# An antibody Fv against a Bryobacterales ACT domain-containing protein

## The starting interface

The starting design is an antibody Fv that sits across loops, strands and a helix of an ACT domain-containing protein from Bryobacterales.

Target sequence, possibly one domain of the protein: MTFLKNDDVPGVIGHVGGVLGSSGINIANFSLGRNETRPAEDLPYEAVSVVETDQCVPDPVLVELLKNQAIKMARPVEFL

Starting design: VH: EVQLQQSGAELVKPGASVKLSCTASGFTYPYPYIHWVKQRPEQGLEWIGRINMNSGIIKYDPKFQGKATITADTSSNSAYLQLSSLTSEDTAVYYCSRSPGHSPSLYWGQGTLVTVSA VL: DIQMTQSPSSLSASLGGKVTITCKASQDVGDDVAWYQHKPGKGPRLLIHYADFLQPGIPSRFSGSGSGRDYSFSISNLEPEDIATYYCLQYRSLDTFGGGTKLEIK

Folding the sequences together gives this model.
């Protein structure tokens, strides 16, 4: 499972799907929650996404995700 | 590759105005926030303000209200900083930078030196 | 208006050593803090954002921590290319840089 923190701007979900798909990583579930508030009128709302995958997302793929800087953070779930 | 190209050095007299430019290319994702930052000789960085090119909303640090005017031209992917009533305190390097949203800028221009000399 | 008080204003350290720089915000900034490296003749280089998140491609010897109003930045195993001025930035609503820390390596 990968947690993403991103700005709620167009194209973020498509980027995530494209990067994971191109890396041969199957998405089992994709959930997005939007914060209803923002710090200033000209700034975007913030969203948290939870992406469940059939396999661990390797570090090079996480780097590729972060090339869209609207994705502020990408972290794997803690080891269980 | 991403590039932010700033206009060339300016030598100007006190009391005049100057308009600096910053043109972006190579972005694969929208970066609608353009920031301007000042660095005086041997001093730190000062944030001047930003424009959100999508909404047209401009925010300034209060210290630059009335001194600086930020504009943009979406069709040329360019932003501008105009400085008015120039004094020696306006002698600085001015940087532009770009961000996609509520984040610090990753991409910066090379800086433009403005020298205000009598 | 949020102010960022950065300390120290200058540092001198040995190669292979470790340095720590601090920034104190005048109010809670919700971890909207970044750290930049700035060298003469170049634009600032983003090292860390969201207080502790290392930018892709930045060496792991750079690190950040903190919350609320108090934030720290460290460089371990100092190298000659680390000679620069370092700035914190709060970007909660409007942006504010700290005063900067000039790092010299003997």
């Amino acid at each position: 499972m990968t947690f993403l923190k991103n700005d709620d701007v167009p194209g973020v979900i498509g980027h995530v799907g494209g990067v994971l798909g191109s890396s041969g990583i199957n998405i089992a579930n994709f959930s997005l929650g939007r914060n209803e508030t923002r710090p200033a009128e000209d700034l975007p709302y913030e969203a948290v996404s939870v992406v469940e995958t059939d396999q661990c997302v390797p570090d090079p793929v996480l780097v590729e995700l972060l090339k869209n800087q609207a994705i502020k953070m990408a972290r794997p779930v803690e080891f269980l | 590759e991403v590039q932010l190209q700033q206009s060339g050095a300016e030598l100007v007299k006190p009391g005049a105005s100057v308009k600096l430019s910053c043109t972006a290319s190579g972005f694969t994702y929208p970066y609608p926030y353009i920031h301007w930052v000042k660095q005086r000789p041997e001093q730190g960085l000062e944030w001047i303000g930003r424009i959100n090119m999508n909404s047209g909303i401009i925010k300034y640090d209060p210290k630059f209200q009335g001194k600086a005017t930020i504009t943009a031209d979406t069709s040329s992917n360019s932003a501008y900083l105009q400085l008015s009533s120039l004094t020696s305190e306006d002698t600085a390097v001015y940087y532009c930078s770009r961000s996609p949203g509520h984040s610090p800028s990753l991409y910066w221009g090379q800086g433009t030196l403005v020298t205000v000399s009598a | 208006d949020i102010q960022m008080t950065q300390s120290p204003s200058s540092l001198s350290a040995s190669l292979g050593g470790k340095v720590t720089i601090t920034c104190k915000a005048s109010q809670d900034v919700g971890d909207d803090v970044a750290w930049y490296q700035h060298k003469p003749g170049k634009g600032p280089r983003l090292l860390i954002h969201y207080a502790d998140f290392l930018q892709p491609g930045i060496p792991s010897r750079f690190s950040g921590s903190g919350s609320g109003r108090d934030y720290s930045f460290s460089i371990s195993n100092l190298e000659p290319e680390d000679i620069a001025t370092y700035y914190c930035l709060q970007y909660r609503s409007l942006d504010t840089f700290g005063g900067g820390t000039k790092l010299e390596i003997k």

Numbering is sequential along each chain and follows no antibody scheme. Binder residues are marked VH or VL, and unmarked residues belong to the target. Every structure and outcome here reflects a computed picture of the interface, and none comes from an experiment.

The heavy chain meets an acidic target loop running from Pro39 to Pro44. VH Arg50 and VH Lys59 form salt bridges with Asp42 and Glu41, respectively, and VH Ile57 rests against both acids. VH Tyr33 and VH Asn52 hydrogen-bond to the Asp42 backbone. CDR-H3 spans from this loop to Gln69, while VL CDR-L2 lies over Lys5, Leu66, Met73 and Arg75.

Each mutant is made from, and compared with, the best design so far, called the reference.

## CDR-H3 and the surroundings of Gln69

The first mutant combines VH p.Ile57Ser with VH p.Pro104Thr, and predicted binding is weaker. The small serine only grazes Asp42, where isoleucine covers both loop acids, and the nearby salt bridge from VH Lys59 to Glu41 disappears. In CDR-H3, threonine gives up the proline's backbone hydrogen bond to Gln69. Either mutation could be responsible, and neither is kept.

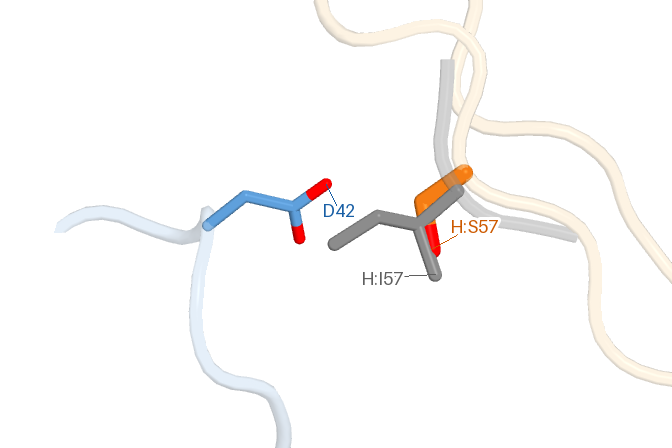
VH p.Ile57Ser beside target Asp42, with the old binder laid onto the new pose, the old side chain gray, the new one orange and the target blue. The close-ups each come from a single predicted structure, whose polar contacts are dashed; the text counts only contacts that most of the models share.

VH p.Pro100His with VH p.Leu106Ile gives a predicted gain. The histidine reaches Val9 and Ala70 in place of the proline's contact with Gln69, while isoleucine stays against Gln69 much as leucine does. VH Ser103 picks up a hydrogen bond to Gln69 as VH Pro104 loses one. The loop may fit this patch better as a whole, though the two contributions cannot be separated. This mutant becomes the reference.

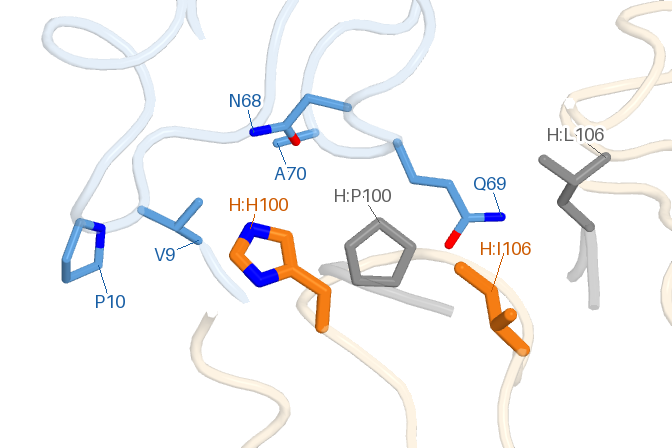
VH p.Pro100His and VH p.Leu106Ile with target Val9, Asn68, Gln69 and Ala70.

Adding VH p.Ile106Met and VL p.Pro56Ser leaves predicted affinity essentially unchanged. Methionine maintains the Gln69 contact, and serine loosens the contact that the proline makes with Lys67 in the reference. VH Ser103 also lets go of Gln69. VH position 106 appears to accept several nonpolar side chains, and the reference stands.

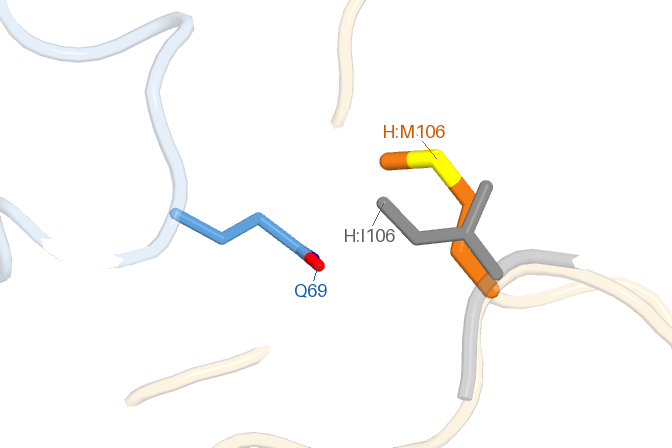
VH p.Ile106Met next to target Gln69.

## The heavy chain at Glu41, Asp42 and Leu43

With VH p.Tyr33Arg and VL p.Ser93Asp, the modelled interaction is about as strong as before. Arginine exchanges the tyrosine's contacts with Asp42 for a salt bridge to Glu41 and still reaches Leu43. The aspartate loses the serine's faint contact with the loop. The Fv settles differently, and VH Arg50 no longer pairs with Asp42, so one salt bridge may simply offset another. The pair is not carried forward.

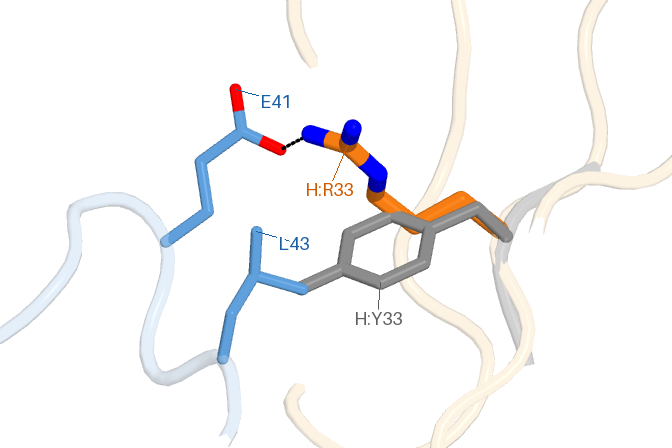
VH p.Tyr33Arg with target Glu41 and Leu43, the old binder superposed on the new pose.

VH p.Arg50Tyr together with VL p.Arg92Gly produces a large predicted loss. In the reference, VH Arg50 pairs with Asp42 and lies against Leu43, whereas VL Arg92 only brushes Pro39 and Leu43. The mutant cannot be placed reliably on the target, so its contacts are unknown. Removing two positive charges near an acidic loop is a plausible cause.

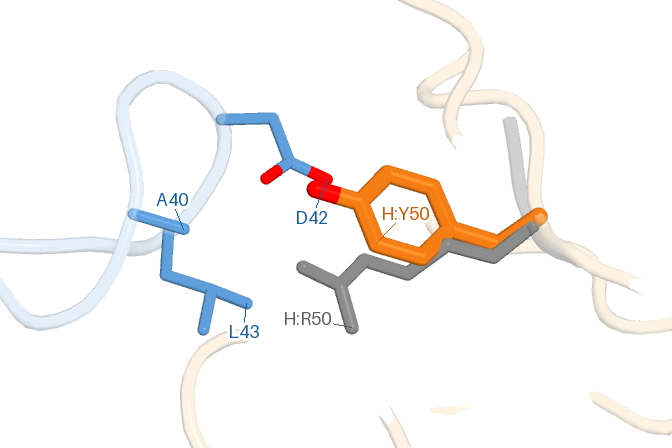
VH p.Arg50Tyr laid onto the earlier design's pose, near target Ala40, Asp42 and Leu43.

When VH p.Arg50Gly is made alone, predicted affinity decreases. Glycine has no side chain to engage Asp42 or Leu43. The binder moves, and VH Ile57 loses Glu41. This single mutation shows that the arginine contributes in its own right, probably through both charge and reach, and it stays in the reference.

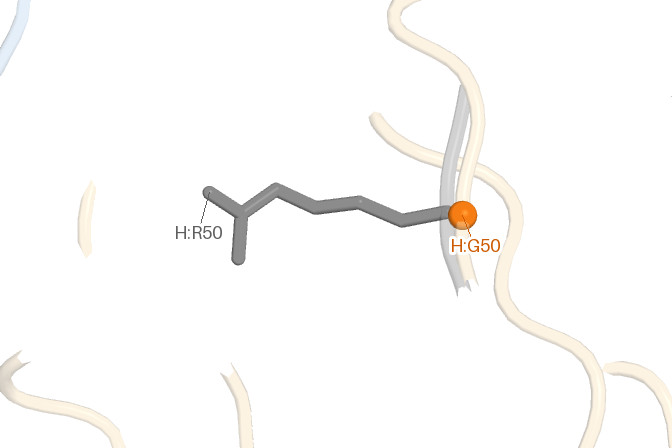
VH p.Arg50Gly with the old binder laid onto the new pose and no target residue near enough to draw.

## CDR-L2 and the target strands

The mutant carrying VL p.Tyr50Trp and VL p.Ser93Gly shows weaker predicted binding. Tryptophan lies against Lys5 and Met73, leaving the tyrosine's partner Lys72, while glycine keeps the same faint loop contacts as serine. In CDR-H3, VH His100 loses Val9 and VH Ser103 loses Gln69. The larger ring may disturb how the neighbouring loop sits, although an effect of the glycine cannot be excluded.

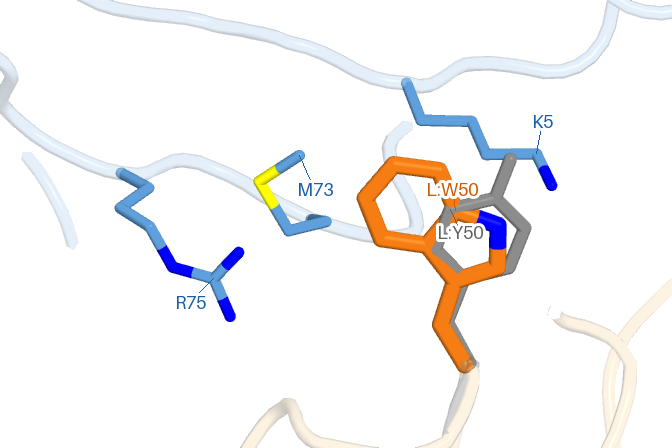
VL p.Tyr50Trp with target Lys5, Met73 and Arg75, the old binder overlaid on the new pose.

VL p.Tyr50Phe paired with VL p.Phe53Gly is neutral for predicted binding. The new phenylalanine retains Lys72 and adds Lys5, while glycine removes the other ring's contact with Lys72. The tyrosine hydroxyl and the VL Phe53 ring may both be dispensable in this pose, or opposing effects may cancel. The reference is unchanged.

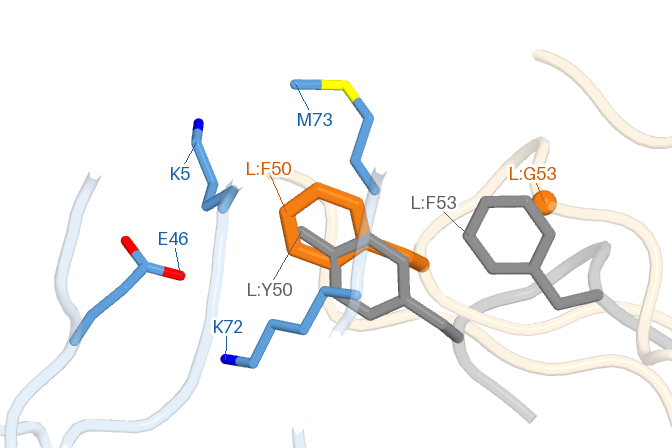
VL p.Tyr50Phe and VL p.Phe53Gly among target Lys5, Glu46, Lys72 and Met73.

## CDR-H1, CDR-H2 and the light-chain flank

On introducing VH p.Ile57Asn and VH p.Pro104Asp, the modelled interaction gets weaker. Asparagine keeps only a trace of the isoleucine's contact with the loop acids, and aspartate, like proline, hardly reaches Gln69. The Fv repositions, costing VH Asn52 its hydrogen bond and VH Lys59 its close fit against Glu41. Both polar replacements of VH Ile57 thus accompany a predicted loss, but both come with a mutation of VH Pro104, so the cause remains open.

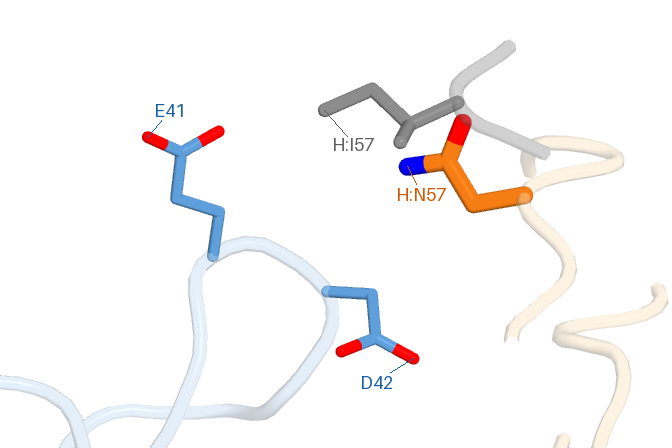
VH p.Ile57Asn facing target Glu41 and Asp42.

With VH p.Tyr33Phe and VH p.Asn52Leu, predicted affinity increases. Each mutation gives up a hydrogen bond to the Asp42 backbone. Phenylalanine still covers Asp42 and Leu43, and leucine now rests on Asp42. The binder adopts a new position, in which VH Tyr29 bonds to Asp7 instead of Asn68. Hydrogen bonds to an exposed loop compete with water, so a close nonpolar fit may be worth more here. Both mutations enter the reference.

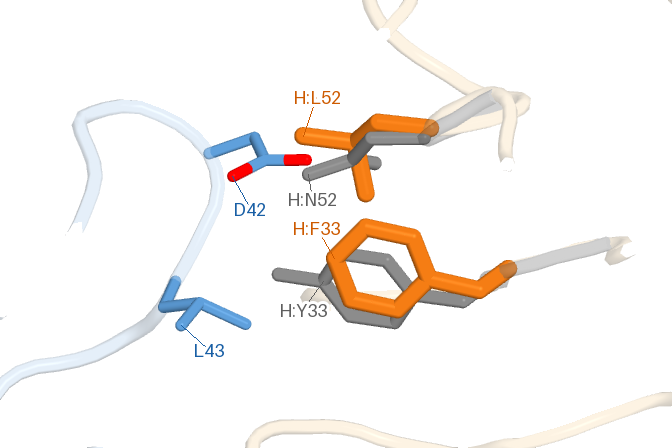
VH p.Tyr33Phe and VH p.Asn52Leu at target Asp42 and Leu43, with the old binder laid onto the new pose.

VH p.Pro30Tyr plus VL p.Tyr50Trp brings a predicted loss. The new tyrosine keeps the proline's contact with Val9, reaches Ala70 and hydrogen-bonds to Asp7. VH Tyr29 loses those same interactions, however, so they are transferred rather than added. Tryptophan keeps Lys5 and Met73 and gains Lys72, but drops the hydrogen bond that VL Tyr50 makes to Glu46 in this reference. Its bulk is again a possible cause, though it is not tested alone.

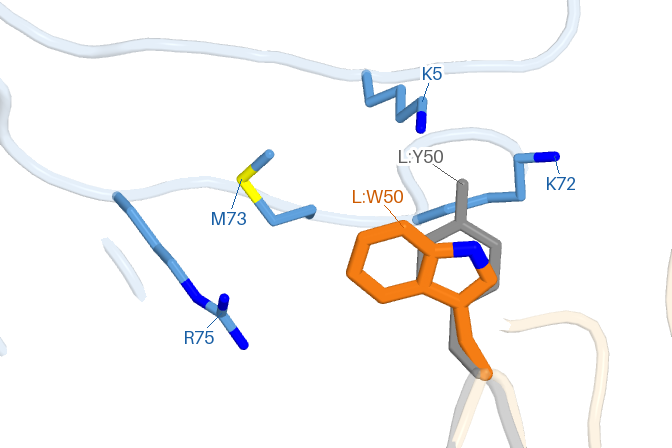
VL p.Tyr50Trp with target Lys5, Lys72, Met73 and Arg75, the old binder superposed on the new pose.

The single mutation VH p.Phe33Asn makes predicted binding much weaker. Asparagine leaves Asp42 and scarcely reaches Leu43, and VH Arg50 loses both its salt bridge and its Leu43 contact. The ring probably serves both to cover the loop and to hold it where the arginine can engage it, which a short polar side chain fails to do.

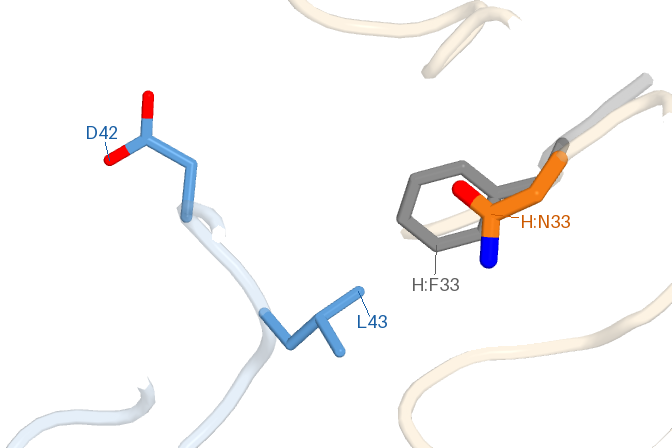
VH p.Phe33Asn opposite target Asp42 and Leu43.

After VH p.Lys59Asn and VL p.Arg92Tyr, predicted affinity decreases sharply. The shorter, neutral asparagine cannot form the lysine's salt bridge with Glu41, and VH Ile57 loses that residue too. Tyrosine abandons the arginine's light contact with Pro39 and Leu43. The salt bridge is the most visible casualty, but this mutant again removes two positive charges at once.

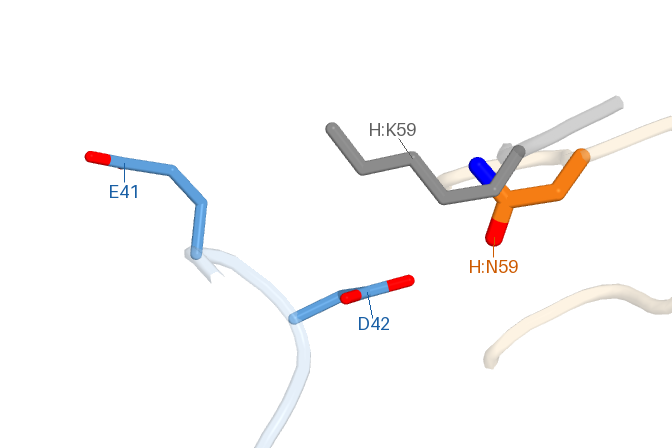
VH p.Lys59Asn near target Glu41 and Asp42.

Combining VH p.Leu52Asp with VL p.Phe53Val also gives a large predicted loss. Aspartate makes little contact with Asp42, which it would be expected to repel. The VL Phe53 ring covers Leu66, Met73 and Ala74 in this reference, whereas valine merely skims Lys72. The Fv moves, and VH Tyr29 loses Asp7, Val9 and Gln69. Charge repulsion and lost nonpolar contact may both contribute.

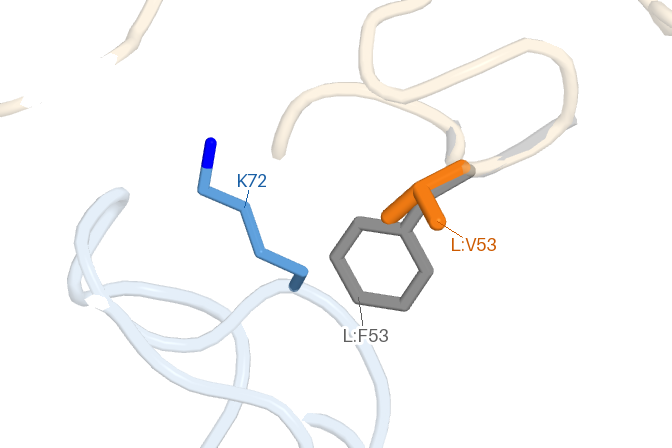
VL p.Phe53Val beside target Lys72, with the old binder overlaid on the new pose.

With the reversion VH p.Leu52Asn alone, the modelled interaction gets weaker. Asparagine restores the hydrogen bond to the Asp42 backbone in place of the leucine's nonpolar contact, while VH Tyr29 loses Val9 and VL Phe53 loses Ala74. This isolates a benefit of leucine when VH Phe33 is present, and shows that regaining a hydrogen bond need not improve a design. Leucine is retained.

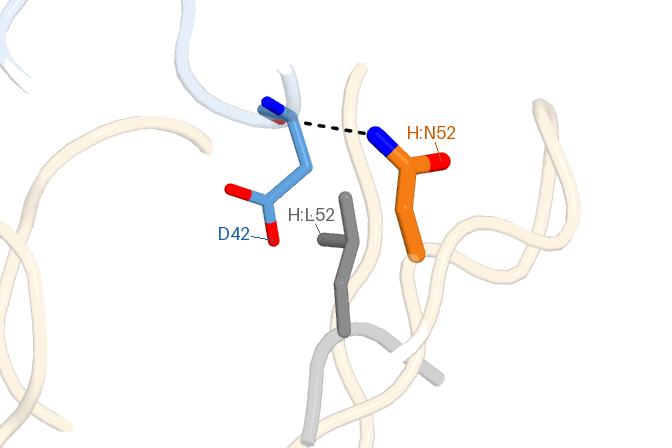
VH p.Leu52Asn next to target Asp42.

VH p.Lys59Leu and VL p.Ser93Thr together leave predicted binding far weaker. In the reference, the lysine pairs with Glu41 and the serine lies against Pro39. No dependable arrangement emerges for the mutant, so new contacts cannot explain the result. Both uncharged replacements of VH Lys59 fare badly, which suggests that its charge matters, though neither is made alone.

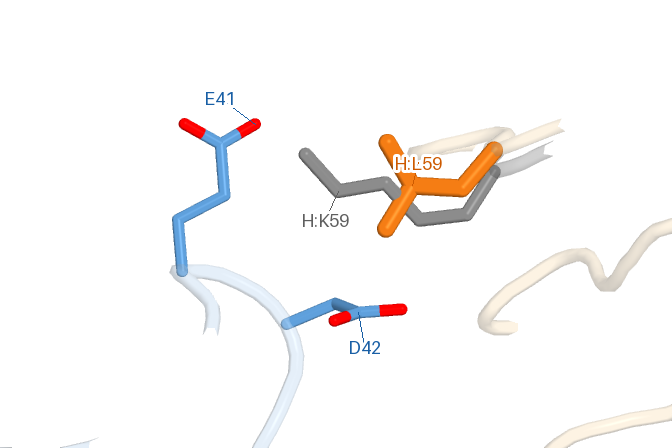
VH p.Lys59Leu laid onto the earlier design's pose, with target Glu41 and Asp42.

For VH p.Tyr31Arg with VH p.Phe33Glu, the predicted loss is again large. The tyrosine covers Val9, Asp42, Leu43 and Pro44, all of which arginine only brushes. Glutamate retains Leu43 but leaves Asp42, and VH Arg50 disengages from both. An acid here may repel the loop or compete for VH Arg50, adding to the likely cost of removing two rings.

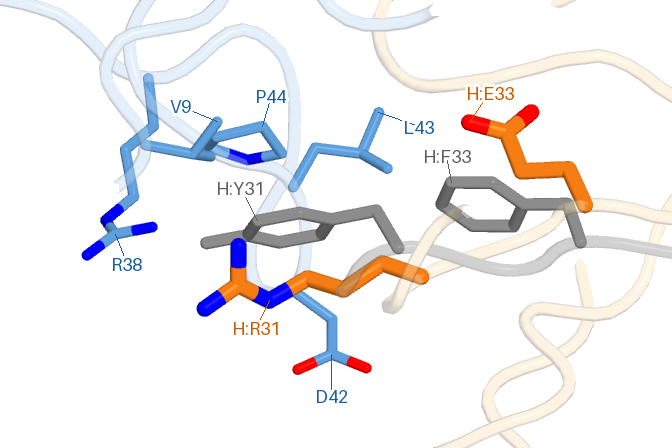
VH p.Tyr31Arg and VH p.Phe33Glu with target Val9, Arg38, Asp42, Leu43 and Pro44.

VL p.Tyr50Ile, made alone, gives stronger predicted binding. Isoleucine keeps Lys5, exchanges Met73 for Lys72 and forgoes the hydrogen bond to Glu46. VH His102 now meets Glu46 and takes over from VH His100 in forming a backbone hydrogen bond to Lys72. A compact nonpolar side chain may suit the hydrocarbon stems of the two lysines while leaving room for CDR-H3. The predicted gain comes even though VL Asp32 approaches the like-charged Glu46, and the mutation is kept.

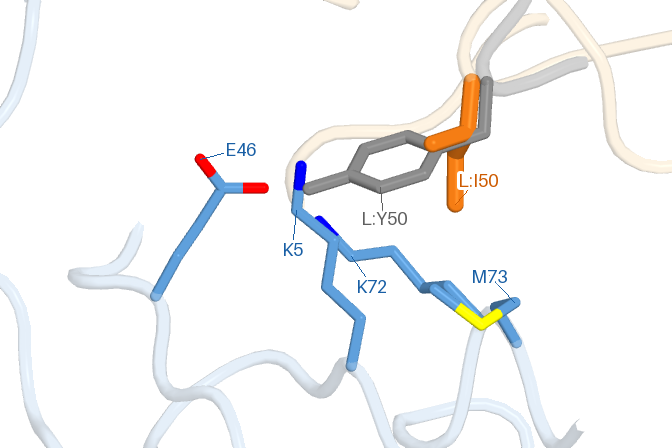
VL p.Tyr50Ile among target Lys5, Glu46, Lys72 and Met73.

## The whole interface

The best design carries VH p.Tyr33Phe, VH p.Asn52Leu, VH p.Pro100His, VH p.Leu106Ile and VL p.Tyr50Ile. Its predicted binding is much stronger than that of the starting design, and its interface is modelled with confidence.

Final design: VH: EVQLQQSGAELVKPGASVKLSCTASGFTYPYPFIHWVKQRPEQGLEWIGRILMNSGIIKYDPKFQGKATITADTSSNSAYLQLSSLTSEDTAVYYCSRSHGHSPSIYWGQGTLVTVSA VL: DIQMTQSPSSLSASLGGKVTITCKASQDVGDDVAWYQHKPGKGPRLLIHIADFLQPGIPSRFSGSGSGRDYSFSISNLEPEDIATYYCLQYRSLDTFGGGTKLEIK

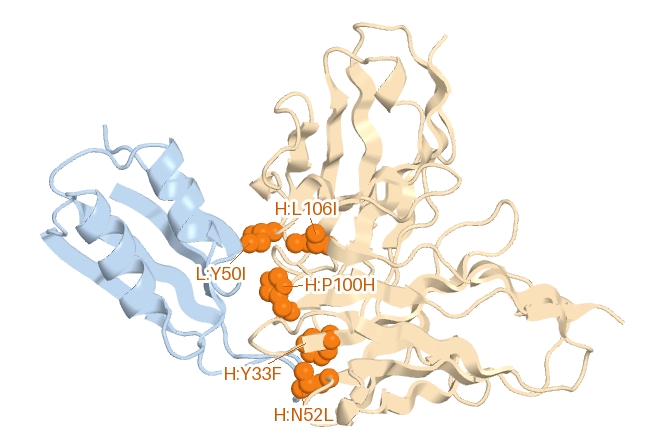
The final complex, with the target pale blue, the binder pale orange and the side chains that differ from the start as orange spheres.

The predictions favor a binder that meets the target's acidic loop with long, positive side chains set among nonpolar ones. VH Arg50 and VH Lys59 pair with Asp42 and Glu41, while aromatic rings at VH positions 31 and 33 and aliphatic residues at VH positions 52 and 57 enclose the loop. Single mutations support VH Arg50, VH Phe33 and VH Leu52 directly, and the case for the others rests on paired mutations.

Beyond that loop, the favored design places VH His100 at Gln69 and uses VH His102 to link the loop with Asp7 and Lys72. On the strands, VL position 50 does best with a compact nonpolar residue, and the VL Phe53 ring covers the patch around Leu66 and Met73. Acidic residues find partners on this side, with VL Asp31 at Lys5 and VL Asp52 at Arg75.

The predictions disfavor removing positive charge opposite Glu41 and Asp42, or placing asparagine at VH position 33 or 52. With less certainty, they also argue against acids at those two positions, small polar residues at VH position 57 and tryptophan at VL position 50.